# Working through nanobody substitutions against a DivIVA domain

An aspartate near the end of a helix is the landmark of this site, offering a negative charge beside a patch of hydrophobic side chains. The target is a DivIVA domain-containing protein from a Candidatus Moranbacteria bacterium, possibly just one domain of it, and the binder is a nanobody. All structures and binding effects here come from computation, not measurement.

Target sequence: MMTYDIDPNRSFEQNIFFEVKRRAHEQGVTDLNEYLDLVTEVIAEKLDDGVLTKHDDLTQLRSDLEHRFSELGDVTDEY

Starting nanobody: EVQLVESGGGVVQPGGSLRLSCVASRISSGGVLLAWYRQTPGNQRDWLATITRRGRRDYADSVKGRFTVSRDNAKNTVYLQMNSLRPEDTALYYCRDFILGYWGQGTLVTVSS

The predicted pose of the binder on its target:
């Protein structure tokens, strides 16, 4: 079932992960530290745009995205 | 290791001004969302102001118009300019990094005649 409407944090995480994966593919990023730099950059953009705020659990969001690093190697062209 | 160091606290008279600094050392991925809080004994830390990497700022109603948050990214430093200080502003002032979840040790501000 679609969980995006019930769990806003998953919606942010999923959107951020897809953007990070796209940037990582374009830049040839395969290193964890470079990946985390991309995660941080995208979070910063969402904070500047007001999509994310201090009321979001940003530490947990970053941790969740860190754990998805292993998915970066999954090739998908369905976008 | 130490990542956030506040300074600039002290004793000031009502109506006075004070500028606090928070140096964020060794930030490879920090500094994205930084904030100032304050705390009085027996109470939770109260949020005062937030600043993003590009300088978008937000304030608590209790300090809006009197306090200004700013940052100098080249120095990895965030500032809190406090004007028109009142006795109720007496507190321990902290900076916080929202991504890393770290707090500094705090700097004491006392507003007393």
């Amino acid at each position: 079932m679609m969980t995006y409407d019930i769990d806003p944090n998953r919606s942010f995480e999923q959107n951020i992960f897809f953007e990070v994966k796209r940037r990582a593919h374009e830049q040839g990023v395969t290193d964890l530290n470079e990946y985390l730099d991309l995660v941080t950059e995208v979070i910063a953009e969402k904070l500047d745009d007001g999509v994310l705020t201090k009321h979001d659990d940003l530490t947990q969001l970053r941790s969740d995205l860190e754990h998805r690093f292993s998915e970066l190697g999954d090739v998908t062209d369905e976008y | 290791e130490v990542q956030l160091v506040e300074s600039g606290g002290g004793v000031v008279q009502p109506g006075g001004s004070l500028r606090l600094s928070c140096v964020a050392s060794r930030i490879s991925s920090g500094g994205v969302l930084l904030a100032w809080y304050r705390q009085t004994p027996g109470n939770q830390r109260d949020w005062l102001a937030t600043i993003t990497r590009r300088g978008r700022r937000d304030y608590a109603d209790s300090v809006k118009g009197r306090f200004t948050v700013s940052r100098d990214n080249a120095k990895n430093t965030v500032y809190l300019q406090m004007n028109s200080l009142r006795p109720e502003d007496t507190a321990l002032y902290y900076c916080r990094d929202f991504i890393l979840g770290y707090w500094g040790q705090g700097t004491l501000v006392t507003v007393s005649s």

Numbering runs sequentially along each chain, not by an antibody scheme. That aspartate is target Asp48, initially met by the binder's CDR2. CDR1 covers target Thr40, Ala44, Leu47 and Lys54, while CDR3 reaches target Lys54, Leu58, Thr59 and Arg62.

Substitutions are always in the binder. Each candidate is built on and compared with the parent sequence, meaning the best design so far.

## Thr52Gly + Arg56Lys + Gly101Lys

In CDR2, Thr52 hydrogen-bonds to target Asp48, and Arg56 to the backbone of target Leu47. Gly101 in CDR3 grazes target Thr59. After these substitutions, predicted affinity is lower, and no reliable pose emerges. Losing the threonine hydroxyl could matter, but the three changes cannot be separated.

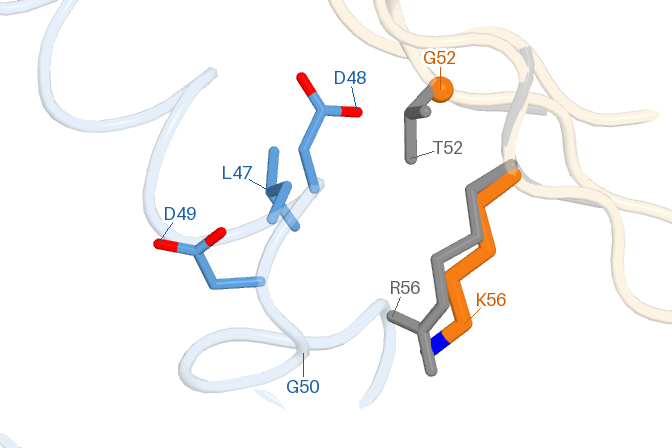
Arg56Lys and Thr52Gly laid onto the parent's pose near target Leu47 to Gly50, with old side chains gray, new ones orange and target residues blue. In every panel, a dashed line is a polar contact in that particular model; the discussion ignores those that don't recur across predictions.

## Ser29Trp + Arg54Lys + Phe98Arg

Ser29 in CDR1 rests on target Thr40, Arg54 in CDR2 salt-bridges target Asp48, and Phe98 in CDR3 lies against target Lys54. Relative to the parent sequence, modelled binding deteriorates. The placement is uncertain; an arginine facing a lysine is one possible cause.

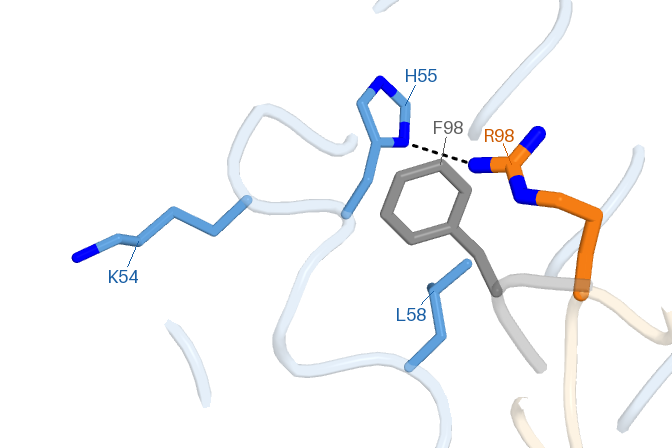
Phe98Arg with target Lys54, His55 and Leu58.

## Ser29Leu

Here only Ser29, against target Thr40, changes. What follows for predicted binding is essentially no net effect. Leucine just brushes target Thr40 and Arg62, apparently finding little to fill.

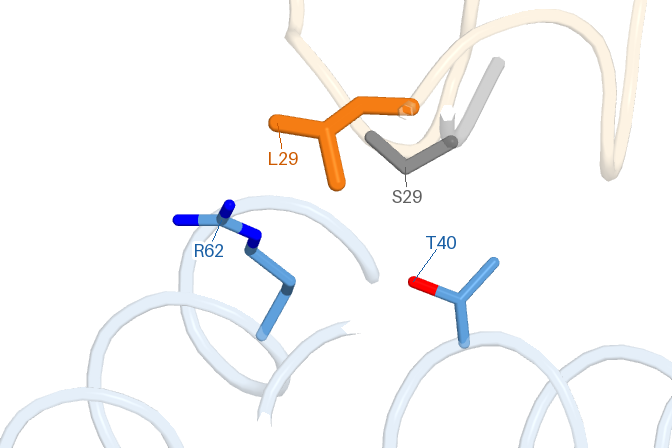
Ser29Leu with target Thr40 and Arg62.

## Thr52Ile + Arg53Pro + Ile99Thr

Thr52 bonds to target Asp48, its neighbor Arg53 skims target Thr40 and Asp48, and Ile99 in CDR3 contacts target Leu58 and Arg62. Binding-wise, this candidate is predicted to be impaired, with no dependable pose. It removes a hydroxyl, constrains CDR2 and shrinks a hydrophobic contact, any of which might hurt.

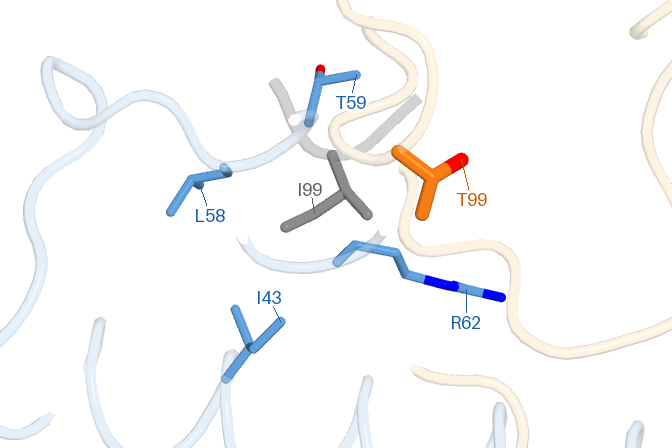
Ile99Thr with target Ile43, Leu58, Thr59 and Arg62.

## Leu33Phe

Leu33 in CDR1 sits against target Leu47 and Lys54. After Leu33Phe, computed affinity is higher. The ring keeps those partners and adds target Thr53 and Leu58, suggesting that it fills room leucine leaves empty.

Elsewhere, binder Ser29 gains a hydrogen bond to target Asp37, binder Arg54 a backbone hydrogen bond with target Asp48, and binder Asp58 a salt bridge to target Lys54. This becomes the parent sequence.

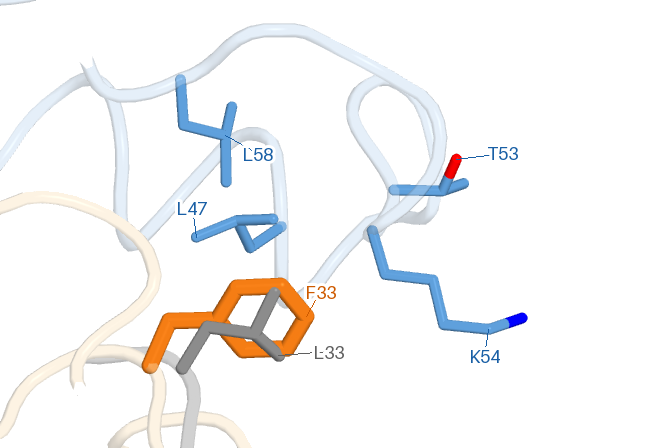
Leu33Phe with target Leu47, Thr53, Lys54 and Leu58.

## Val32Ile

Val32 in CDR1 now touches target Thr40 and Ala44. Against the parent sequence, predicted binding stays about level. Isoleucine also reaches target Ile43, but binder Ile99 loses that contact and binder Ser29 its hydrogen bond, so the effects may cancel. Valine stays.

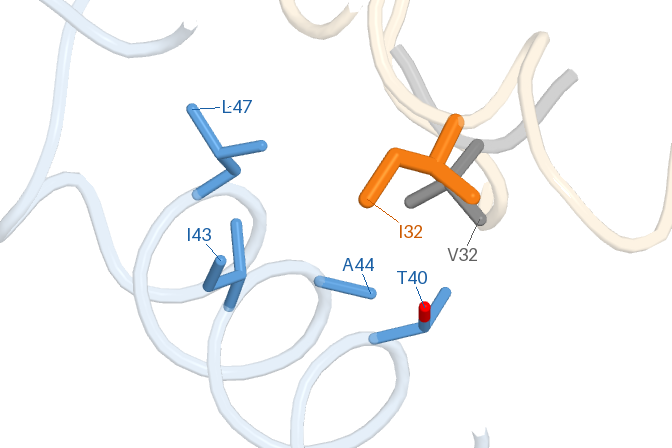
Val32Ile with target Thr40, Ile43, Ala44 and Leu47.

## Arg54Lys

Binder Arg54 engages target Asp48 through packing, a salt bridge and a backbone hydrogen bond. Changing it to lysine has little net effect on modelled binding. Only the salt bridge goes, which suggests it contributes little. Arginine is retained.

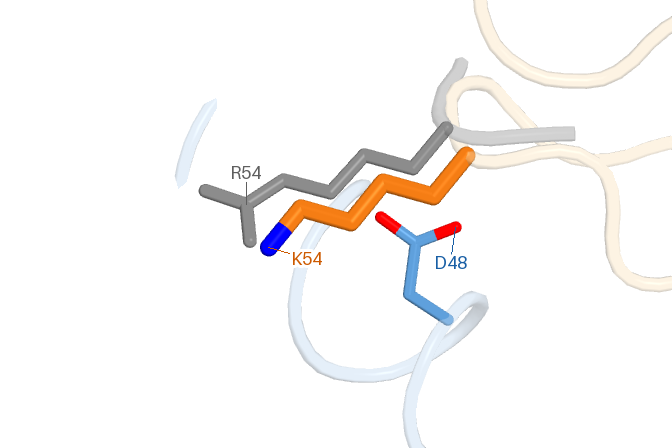
Arg54Lys with target Asp48.

## Ile99Phe

Ile99 contacts target Ile43, Leu58 and Arg62, with a backbone hydrogen bond to target Thr59. Binding-wise, the Ile99Phe candidate is predicted to be about unchanged. The ring trades target Leu58 for Thr40, and the backbone bond moves to target Arg62. With other small gains and losses, this looks like an even exchange, and it is not kept.

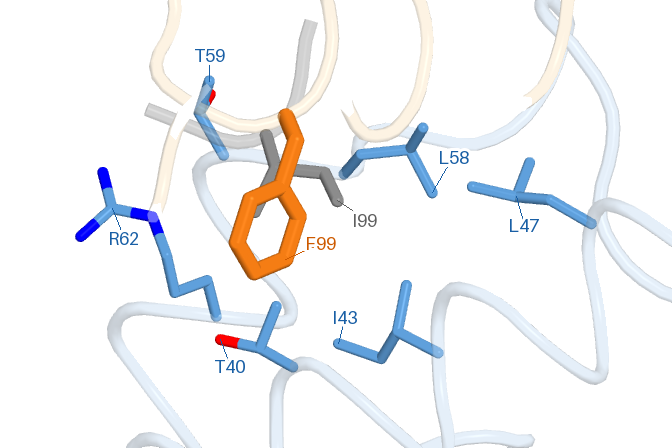
Ile99Phe with target Thr40, Ile43, Leu58 and Arg62.

## Ser28Lys + Ile99Trp + Leu100Tyr

Ser28 in CDR1 grazes target Asp37. In CDR3, Ile99 spans target Ile43, Leu58 and Arg62, and Leu100 leans on that same arginine. After these substitutions, predicted affinity is higher.

Trp99 keeps isoleucine's packing partners, adds target Val39 and makes a backbone hydrogen bond with target Arg62. Tyr100 lies against that arginine, while Lys28 only brushes target Asn33 and Asp37. Binder Val32 shifts onto target Leu47. Aromatic rings suit both hydrophobic surfaces and arginine's flat charged group, a plausible explanation, though no substitution can be credited alone. All three enter the parent sequence.

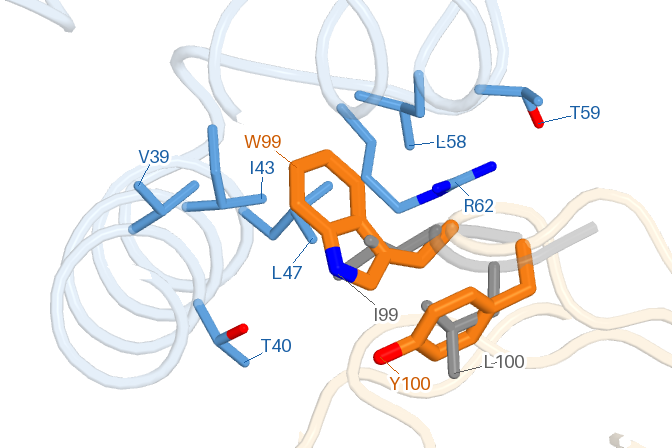
Ile99Trp and Leu100Tyr with target Val39, Ile43, Leu58 and Arg62.

## Val32Ile with Trp99 present

Val32 now rests on target Leu47. Relative to this parent sequence, Val32Ile makes predicted binding deteriorate sharply, leaving no trustworthy pose. The same substitution was neutral earlier, so perhaps the bulkier CDR3 has used up the spare room.

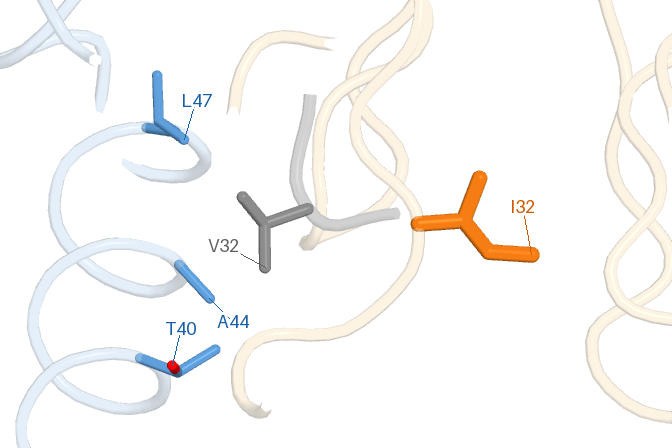
Val32Ile laid onto the parent's pose near target Thr40, Ala44 and Leu47.

## Arg56His

Arg56 only skims the target from Leu47 to Gly50. With histidine there, what follows is a large predicted impairment and an unresolved pose. Such light contacts do not explain the size of the loss.

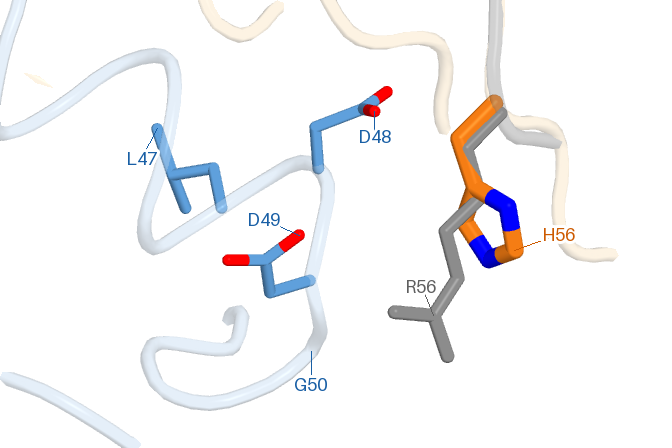
Arg56His laid onto the parent's pose near target Leu47 to Gly50.

## Val32Ile + Thr52Asp + Tyr100Arg

Val32 and Thr52 both touch target Leu47, Thr52 bonds to target Asp48, and Tyr100 covers target Arg62. Binding-wise, this candidate is modelled as severely impaired, without a settled pose. It brings like charges together at two places, although Val32Ile alone could account for the result.

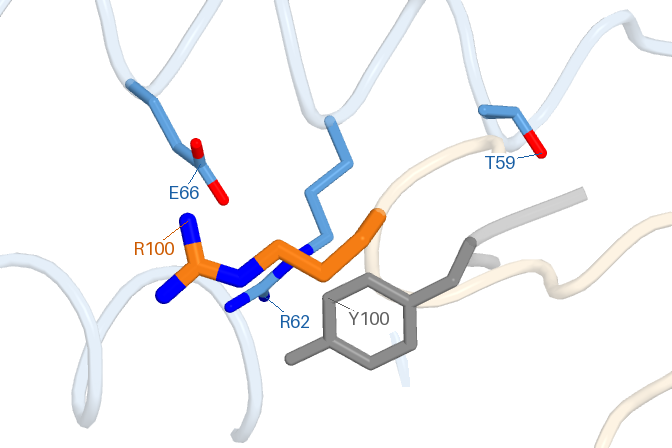
Tyr100Arg with target Thr59, Arg62 and Glu66.

## Arg56Ser

Serine replaces the arginine lying loosely along target Leu47 to Gly50. After Arg56Ser, computed affinity is much lower, and the placement is unreliable. Serine and histidine both sacrifice length and positive charge, so attraction to target Asp48 and Asp49 may matter more than the contacts suggest.

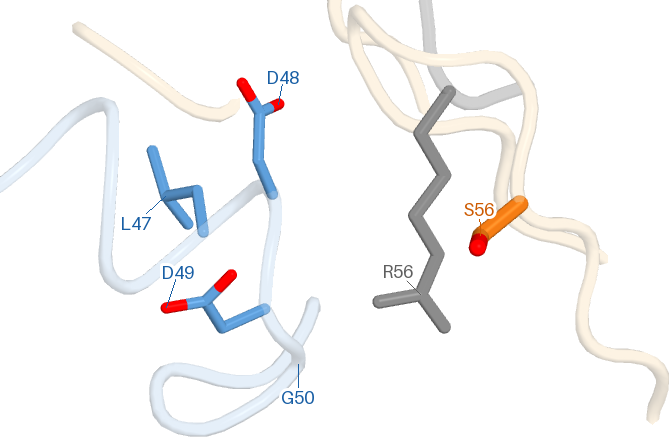
Arg56Ser with target Leu47, Asp48, Asp49 and Gly50.

## Tyr100Gly

Tyr100 lies against target Arg62. With glycine instead, predicted binding falls far below that of the parent sequence. No convincing pose remains, possibly because glycine removes the contact and loosens CDR3.

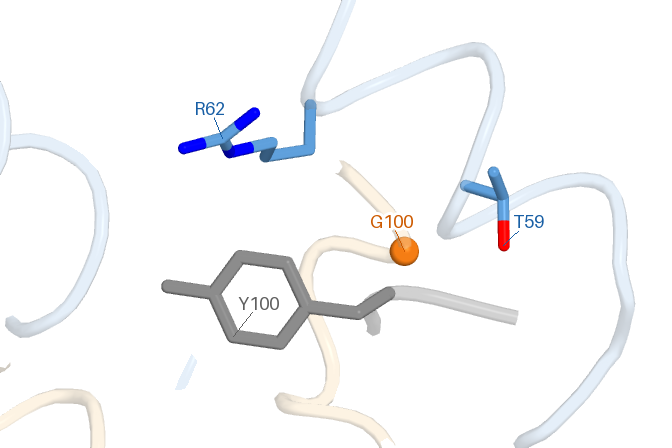
Tyr100Gly with target Thr59 and Arg62.

## Thr52Ser

Thr52 touches target Leu47 and hydrogen-bonds to target Asp48. Trimming it to serine brings a major predicted impairment, with no firm placement. Serine keeps the hydroxyl, so threonine's methyl group probably matters, for packing or for aiming the hydrogen bond.

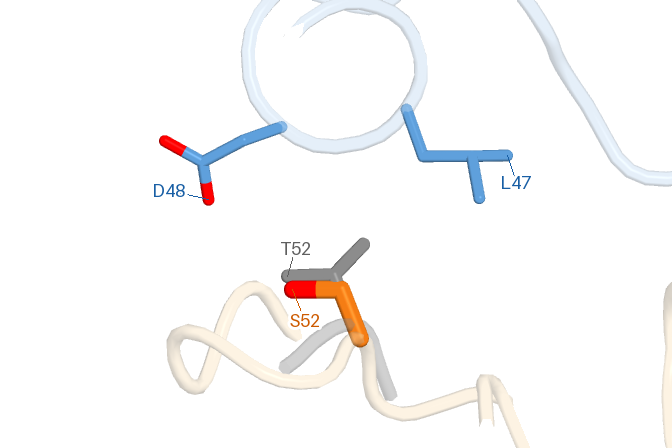
Thr52Ser laid onto the parent's pose near target Leu47 and Asp48.

## Phe33Trp + Thr52Leu + Arg56Thr

Phe33 sits among target Leu47, Thr53, Lys54 and Leu58, Thr52 bonds to target Asp48, and Arg56 skirts the helix end. Binding-wise, this candidate is predicted to be greatly impaired, and its pose is indeterminate. Positions 52 and 56 are sensitive on their own, so this says little about tryptophan at 33.

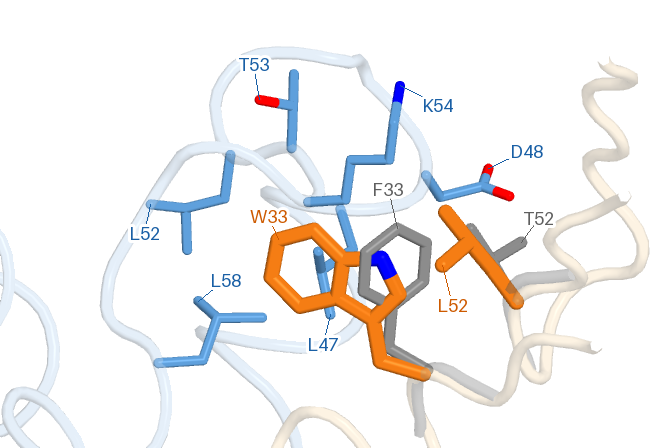
Phe33Trp and Thr52Leu laid onto the parent's pose near target Leu47, Asp48, Lys54 and Leu58.

## Tyr100Arg

Tyr100, against target Arg62, now becomes arginine alone. After this substitution, expected affinity is far lower, with no credible pose. Repulsion may contribute, but since glycine also fares badly, the shared cause is more likely the loss of tyrosine's contact.

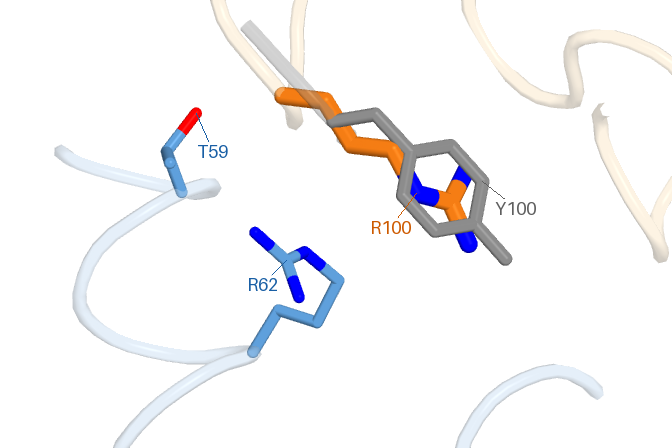
Tyr100Arg laid onto the parent's pose near target Thr59 and Arg62.

## Phe98Glu

Phe98 contacts target Lys54 and Leu58, with a backbone hydrogen bond to target Thr59. Relative to the parent sequence, predicted binding improves with Phe98Glu. Yet glutamate merely grazes target Leu58 and forms no salt bridge.

Binder Val32 moves from target Leu47 back to Ala44, binder Thr52 and Arg54 engage target Asp48 more fully, and binder Trp99 lets go of target Val39. Removing the ring may let the loops settle, and negative charge may suit nearby target Lys54, but the contacts leave the cause open. Glu98 joins the parent sequence.

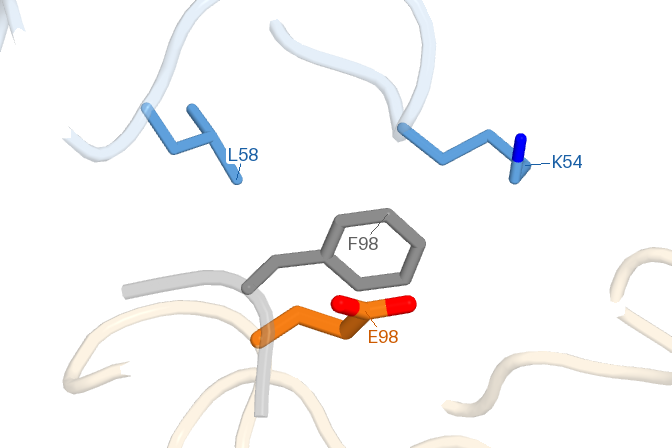
Phe98Glu with target Lys54 and Leu58.

## Arg56Glu + Glu98Arg + Trp99Ser

Arg56 now rests on target Gly50, Glu98 brushes target Leu58, and Trp99 spans target Ile43, Leu58 and Arg62. What follows these substitutions is a steep loss of predicted binding, with no reliable pose. Two charge reversals and the removal of a large ring are all suspects.

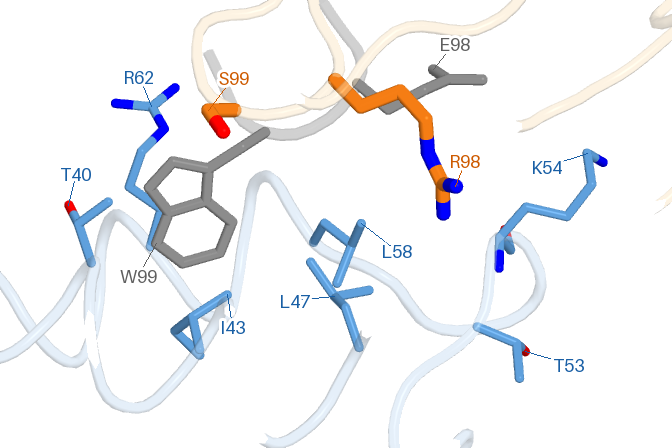
Trp99Ser and Glu98Arg laid onto the parent's pose near target Ile43, Lys54, Leu58 and Arg62.

## What this target wants

The best design carries Ser28Lys + Leu33Phe + Phe98Glu + Ile99Trp + Leu100Tyr. Its predicted binding is far better than the starting nanobody's, and its interface is modelled with confidence.

Final nanobody: EVQLVESGGGVVQPGGSLRLSCVASRIKSGGVFLAWYRQTPGNQRDWLATITRRGRRDYADSVKGRFTVSRDNAKNTVYLQMNSLRPEDTALYYCRDEWYGYWGQGTLVTVSS

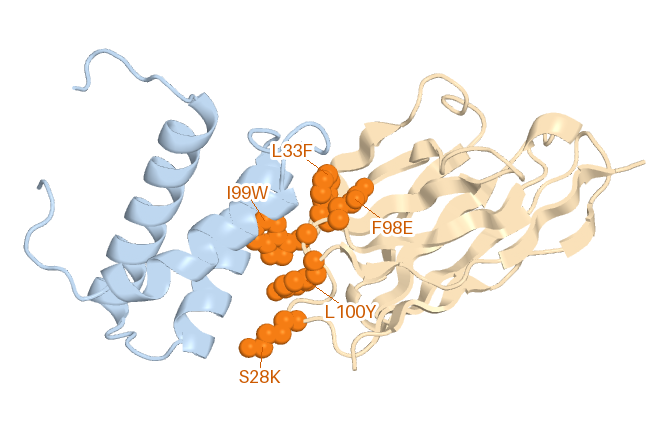
The whole final complex, with the target pale blue, the binder pale orange and side chains that differ from the start as orange spheres.

The predictions favor aromatic side chains at the core: binder Phe33 against target Leu47, Thr53, Lys54 and Leu58; Trp99 across target Ile43, Leu58 and Arg62; and Tyr100 against target Arg62, with a hydrogen bond to target Thr40. Framework Trp47, never varied, also contacts target Lys54.

Around target Asp48, they favor threonine at binder position 52 and arginine at 56. Position 54 accepted lysine when tested alone. The final model also has salt bridges from binder Lys28 to target Asp37 and from binder Arg53 to target Glu41, though neither was tested in isolation. At binder position 98, glutamate is preferred to phenylalanine despite touching less.

The predictions argue against enlarging binder Val32 once the aromatic CDR3 is in place, trimming Thr52 even to serine, shortening and neutralizing Arg56, or replacing Tyr100 with glycine or arginine.